Replacements in a minibinder against a Shewanella OmpA family protein

The target was an OmpA family protein from Shewanella: MKSLAAFLLLLSANAMAQCDNANHVFDIPYAKNSSYFAGQYAKQLDSFSQTSASDQGYLLLEFKVDPSQLSTEAQQYNKWLAERRIDRVKSYLNKAEYPAPVITRILTASTNVDRSVSLTWCPNEPEAVTMQVASKDE

The starting minibinder was: MPPEDAIRKPLIDEAGDPWNLVIILHEDDGRLIAFVFLYEVGAPPSTASSREYEVRDEADARRLQDRLAPEVLEAIARARR

Backbone model:
Amino acid sequence: MKSLAAFLLLLSANAMAQCDNANHVFDIPYAKNSSYFAGQYAKQLDSFSQTSASDQGYLLLEFKVDPSQLSTEAQQYNKWLAERRIDRVKSYLNKAEYPAPVITRILTASTNVDRSVSLTWCPNEPEAVTMQVASKDE
Amino acid sequence: MPPEDAIRKPLIDEAGDPWNLVIILHEDDGRLIAFVFLYEVGAPPSTASSREYEVRDEADARRLQDRLAPEVLEAIARARR
């Protein structure tokens, strides 16, 4: 005998998605089918890295993909390209010696995609949340 | 949406099931990357598998695809035993 209702009650916690008091920093746009961003954004990342504090938070890098209605080929390519785009920004921040932890996330099922890596500052001590969880298990 | 230059090679395994071996070329930091993936036609997208290779140009990628096709078919046969 199986209870499907009990099985479905497990999925309420999205702690890794919680970024209370989020401060959007900027977006880094990519051209269609590219994993390079323009040099002006490299300058932005340099300036951002030099002026950022290392305490009490983390930087969240996000990229949106929409897998709905896509062929297997399109889904595989879009996922692969999203990972490269995020990794390019993360690698640049590392090279620029950005001082805080960097967390990456690919958002799926989104209908409003724009080929940009979004940078958001997430304080550790949000007013409403006492614990934040970041995951790199992708 | 795959790029316009996707290189598709249909394959038929020993059981007669259709597969696609696909290469998409992507320039990365002055290198040319062949993103290679394989899927069974009609199977869920999550069952696809993929690898990356560095190649010199499109002709090199097409030679890679030709070399991979028999290896892929043999791997499919082995997995189904």

All structures and binding effects here are computed estimates that would need confirming by experiment.

1. With E52Q, the binder was predicted to bind worse than the starting design, which stayed the current lead. Binder Glu52, on strand 4, had rested against target Trp80, hydrogen-bonded to it and formed a salt bridge with target Arg84. Glutamine is similar in size but neutral, so the lost charge may have mattered, although the mutant could not be placed reliably on the target.

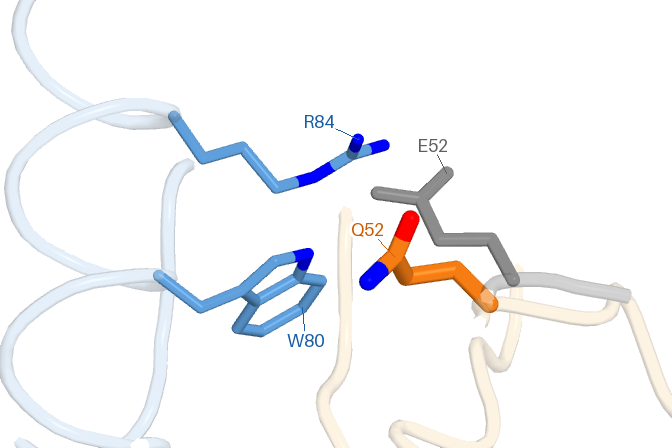
E52Q beside target Trp80 and Arg84, with the old side chain in gray, the new one in orange and target residues in blue. In every panel, a dashed line is a polar contact in that particular model; the discussion ignores those that don't recur across predictions.

2. H26P impaired predicted binding. Binder His26, on strand 2, had hydrogen-bonded to target Ser35 and lain against target Trp80 and Arg84. No dependable complex emerged, but proline lacks both the polar ring and a backbone NH, so it could have cost those contacts and distorted the strand too.

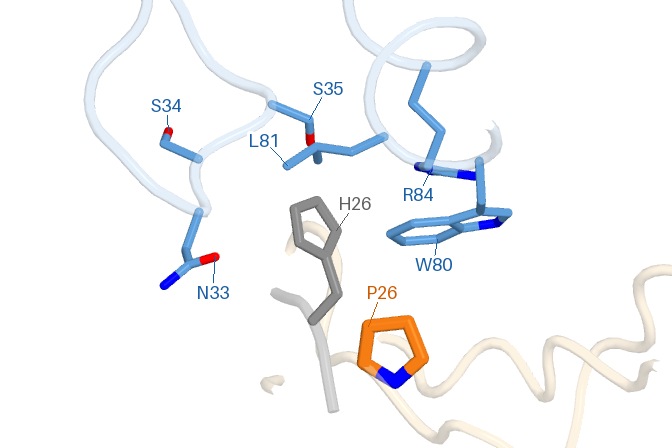
H26P, with nearby target residues including Ser35, Trp80 and Arg84.

3. The next mutant, H26I, was modelled as a looser binder than the current lead, with an uncertain binding mode. Isoleucine is usually comfortable in a strand, so backbone strain seemed unlikely to explain both results at this position. More probably, histidine's flat, hydrogen-bonding ring suited this partly aromatic, partly polar patch.

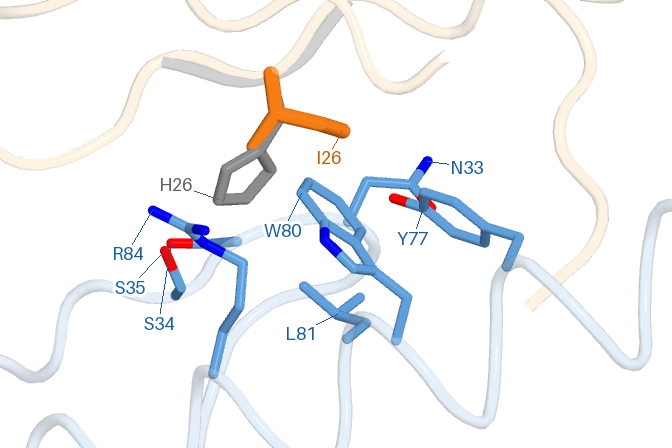
H26I laid onto the earlier design's pose, near target Ser35, Tyr77, Trp80 and Arg84.

4. Binding-wise, the R8H/F37W mutant was predicted to be impaired. Binder Arg8, on strand 1, had formed a salt bridge with target Glu73, while binder Phe37, on strand 3, had leaned on target Glu73 and Gln76. Histidine is shorter than arginine and mostly neutral, and tryptophan may have been too bulky. With no trustworthy complex and both changes made together, neither could be singled out.

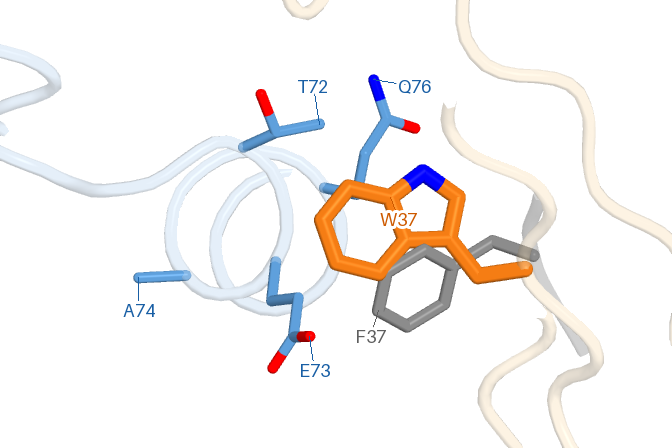
F37W laid onto the earlier design's pose, with target Thr72, Glu73, Ala74 and Gln76.

5. F35H likely made the binder looser than the current lead, according to the prediction. Binder Phe35, on strand 3, had nestled against Gln76 and Trp80 of the target helix. A smaller, more polar ring would presumably cover that surface less well, though the mutant's own contacts could not be established.

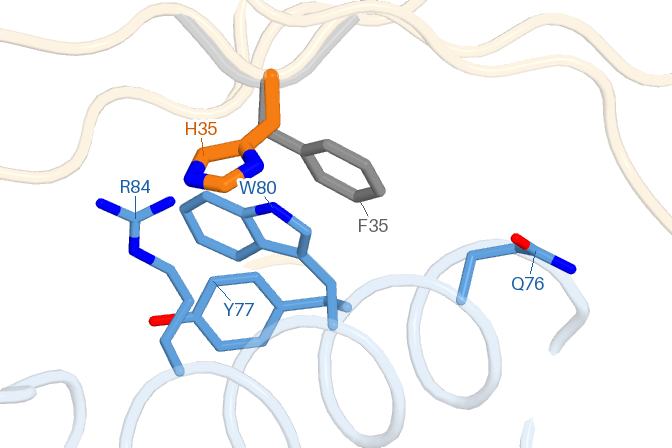
F35H superimposed on the earlier design's pose, with target Gln76, Tyr77, Trp80 and Arg84.

6. When E52L was made, computed binding got worse. The mutant's placement was unclear, but a leucine side chain can supply neither the hydrogen bond to target Trp80 nor the salt bridge to target Arg84. Together with E52Q, this suggested that the site preferred a carboxylate.

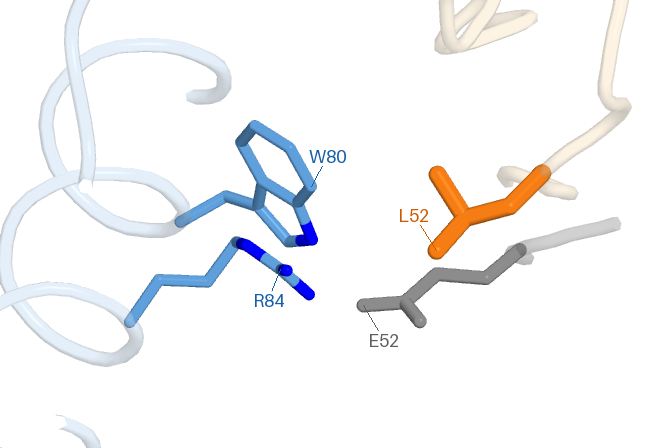
E52L next to target Trp80 and Arg84.

7. H26P/D60E weakened predicted binding and left the complex poorly defined. Binder Asp60, in helix 1, had made no lasting contact with the target, and glutamate preserved its charge. H26P had already hurt on its own, so it could account for the result, while the effect of D60E remained unknown.

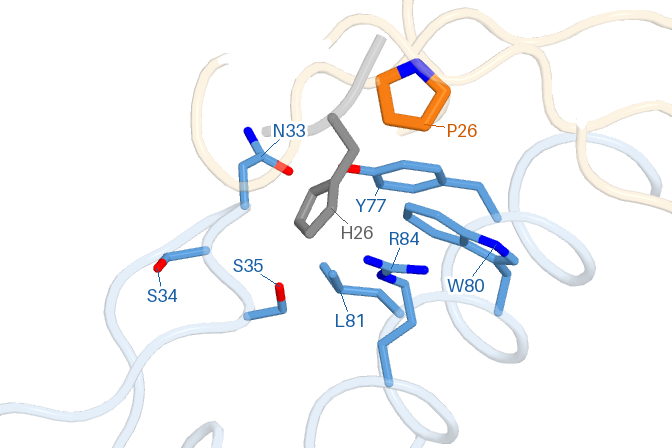
H26P in the double mutant, with target residues including Ser35, Tyr77, Trp80 and Arg84.

8. The pair evaluated next was G30Y/F35R, and it gave a looser predicted binder than the current lead. Binder Gly30 had sat in a loop without a stable target contact, where tyrosine might have strained the turn. Arginine at binder position 35 removed the ring that met target Gln76 and Trp80, and may have brought positive charge near target Arg84. Either replacement could have been responsible, and there was no reliable structure to consult.

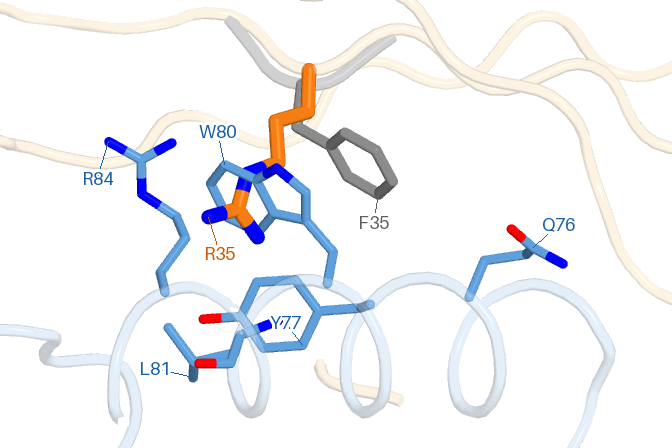
F35R laid onto the earlier design's pose, among target Gln76, Tyr77, Trp80, Leu81 and Arg84.

9. R8E was expected to make the binder looser than the current lead, which was still the starting design. No convincing bound arrangement was found. Reversing the charge of binder Arg8 probably turned its attraction to target Glu73 into repulsion.

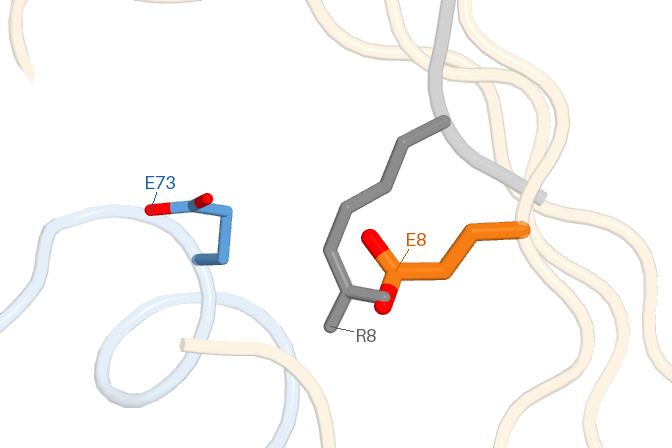
R8E and target Glu73.

10. With P2G, the binder was predicted to bind far better, and this mutant became the current lead. Binder Pro2, in the N-terminal loop, had pressed against target Glu73 and Ala74, whereas Gly2 only grazed target Asn33 and Tyr77. Binder Met1 gained a backbone hydrogen bond to target Asn33, binder Pro3 reached target Ala74, and binder His26 hydrogen-bonded to target Tyr77. Packing was lost between binder Asp28 and target Arg84, and between binder Pro45 and target Thr72. Glycine's flexibility plausibly let the surrounding residues settle into a better fit.

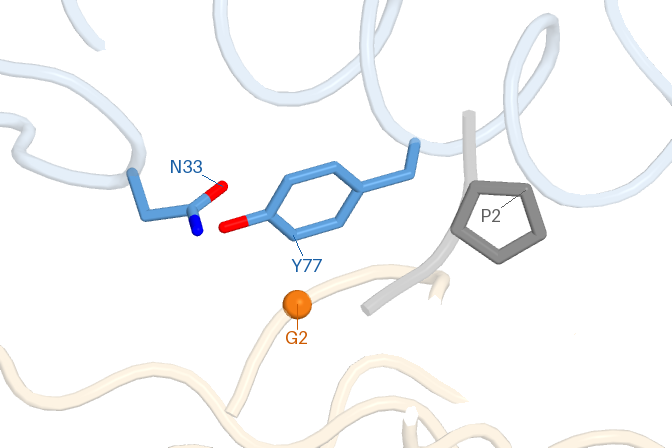
P2G, with the old binder laid onto the new pose, near target Asn33 and Tyr77.

11. M1G hardly moved predicted binding and was not kept. The backbone hydrogen bond from binder Met1 to target Asn33 gave way to a glancing contact, and the bond from binder His26 to target Tyr77 also disappeared. Neither bond therefore seemed essential to the gain from P2G.

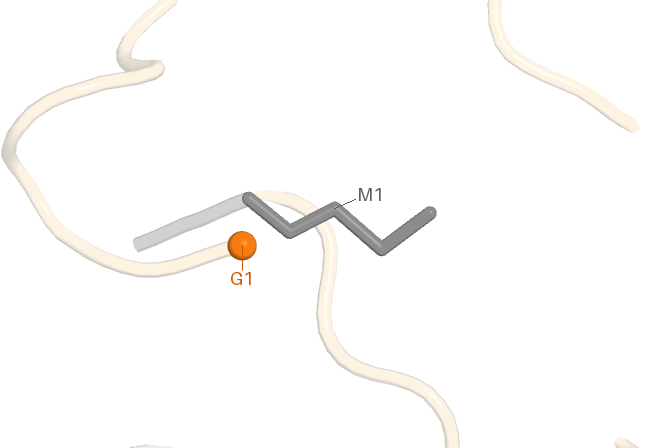
M1G, with no target residue close enough to be drawn.

12. Next came I24H, modelled as a far looser binder than the current lead. Binder Ile24, on strand 2, had sat against the ring of target Tyr77. The histidine could not be located with confidence, but a polar ring was probably a poor substitute for a branched, hydrophobic side chain there.

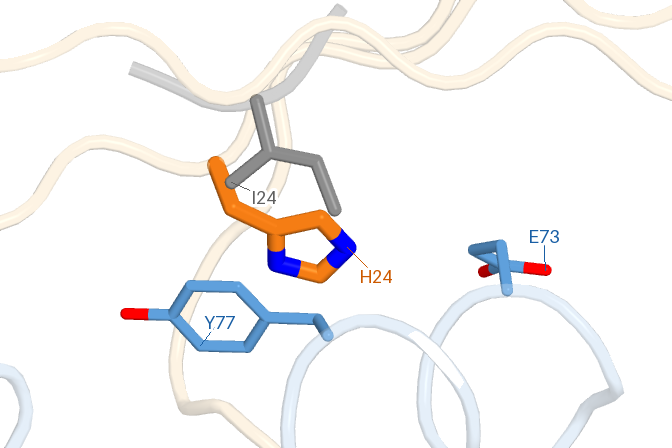
I24H beside target Glu73 and Tyr77.

13. Binding-wise, the E52D mutant was predicted to be improved, and it became the current lead, with P2G retained. Binder Asp52 kept the hydrogen bond and packing with target Trp80 and the salt bridge to target Arg84, while binder Met1 lost its backbone bond to target Asn33. The contacts did not explain the gain, although a shorter acid may give up less freedom on binding.

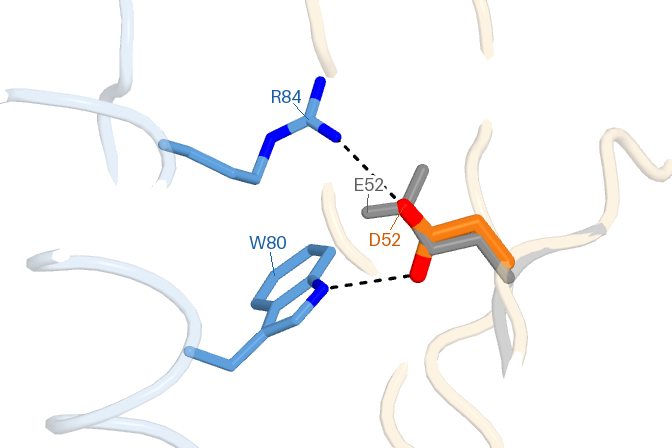
E52D with target Trp80 and Arg84.

14. D28E/F37V made the binder tighter in the prediction, and both replacements were carried into the current lead. On strand 2, binder Asp28 had formed salt bridges with target Arg84 and Arg88; the longer Glu28 kept Arg84, gave up Arg88 and hydrogen-bonded to target Ser35. Binder Val37 met target Glu73 and Gln76 as phenylalanine had, with a smaller side chain well suited to a strand. Elsewhere, binder Glu4 gained a salt bridge to target Lys32, binder Asp29 made a backbone hydrogen bond to target Tyr36, and binder His26 left target Asn33 and Ser34 to lie against Tyr77. Binder Asp52 lost its salt bridge to target Arg84, so that pairing was apparently dispensable in this setting. The credit could not be divided between the replacements.

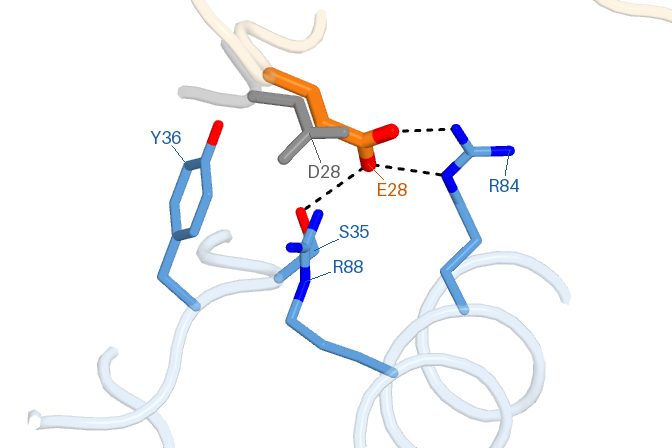
D28E with target Ser35, Tyr36, Arg84 and Arg88.

15. R8E, made in this newer background, was expected to give a far looser binder than the current lead. Binder Arg8 had still been paired with target Glu73, and the mutant again had no well-defined position on the target. Repulsion between the acids remained the likely reason.

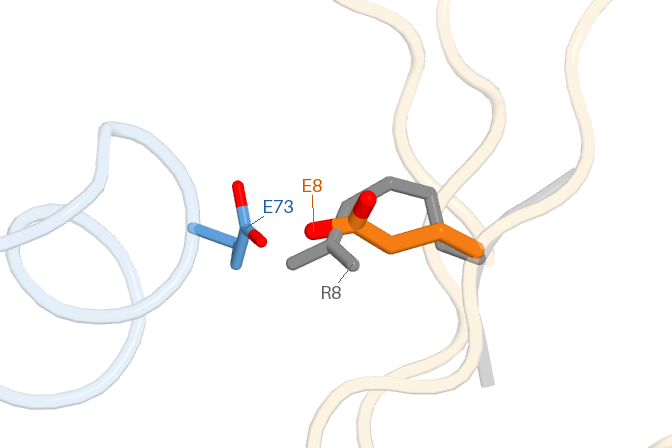
R8E laid onto the earlier design's pose, beside target Glu73.

16. When F35S was made, predicted binding became far worse. Binder Phe35 had been touching target Gln76, Tyr77 and Trp80, whereas Ser35 hydrogen-bonded to target Tyr36 with the binder sitting differently. The phenyl ring had probably helped anchor the binder on the helix, a job that a small polar side chain could not do.

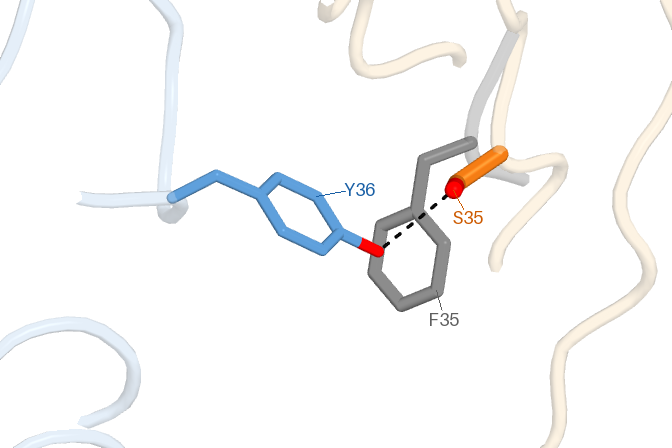
F35S, with the old binder laid onto the new pose, near target Tyr36.

17. R8P sharply impaired computed binding and gave no credible complex. Proline could not replace the salt bridge to target Glu73 and may also have disrupted binder strand 1. Every mutant that gave up Arg8 fared worse, consistent with a need for a long, positive side chain.

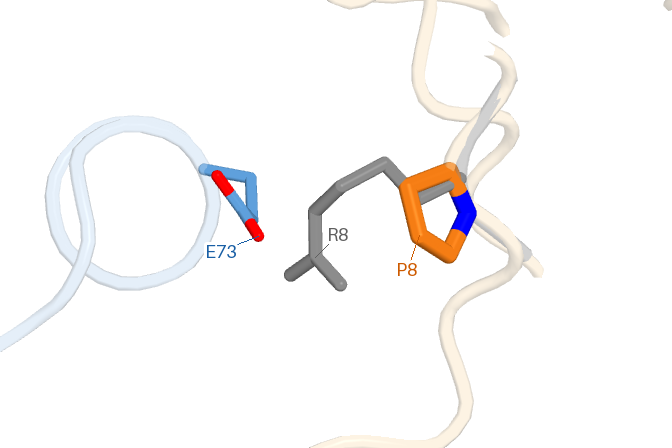
R8P superimposed on the earlier design's pose, with target Glu73.

18. The E40Q mutant was modelled as about as tight a binder as the current lead, and it was not kept. Binder position 40, on strand 3, had no persistent target contact as either glutamate or glutamine, which probably explained why its charge mattered little.

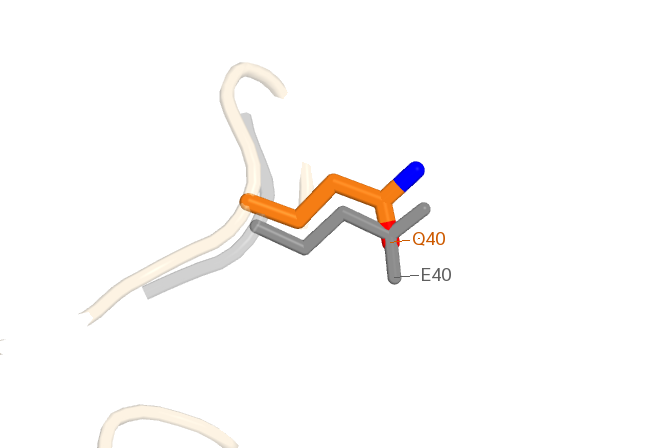
E40Q, with no target residue near enough to be shown.

The best design overall carried P2G/D28E/F37V/E52D and was predicted to bind far better than the start: MGPEDAIRKPLIDEAGDPWNLVIILHEEDGRLIAFVVLYEVGAPPSTASSRDYEVRDEADARRLQDRLAPEVLEAIARARR

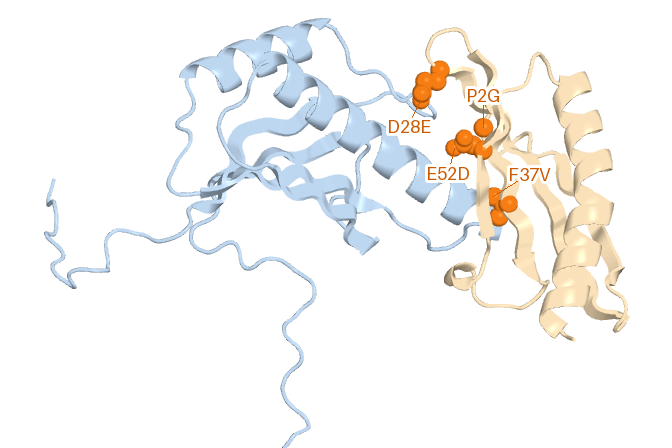
The final complex, with the target in pale blue, the binder in pale orange and the side chains that differ from the start as orange spheres.

The predictions favored a binder that laid hydrophobic strand residues along the target helix from Glu73 to Trp80. Binder Ile24 against target Tyr77 and binder Phe35 against target Gln76, Tyr77 and Trp80 appeared central, along with the polar ring of binder His26. Valine sufficed at binder position 37, at least alongside Glu28. Binder Val22, Tyr39 and Pro45 also contacted the helix but were never varied.

Around that core, the predictions favored complementary charges: binder Arg8 for target Glu73, and binder Glu28 and Asp29 for target Arg84 and Arg88, although neither acid was tested alone. They also favored an acid at binder position 52 beside target Trp80, preferably aspartate, and a flexible glycine at position 2. The changes to avoid in the binder were charge reversal at 8, proline at strand positions 8 and 26, loss of the histidine ring at 26, polar residues at 24 or 35, and a neutral side chain at 52.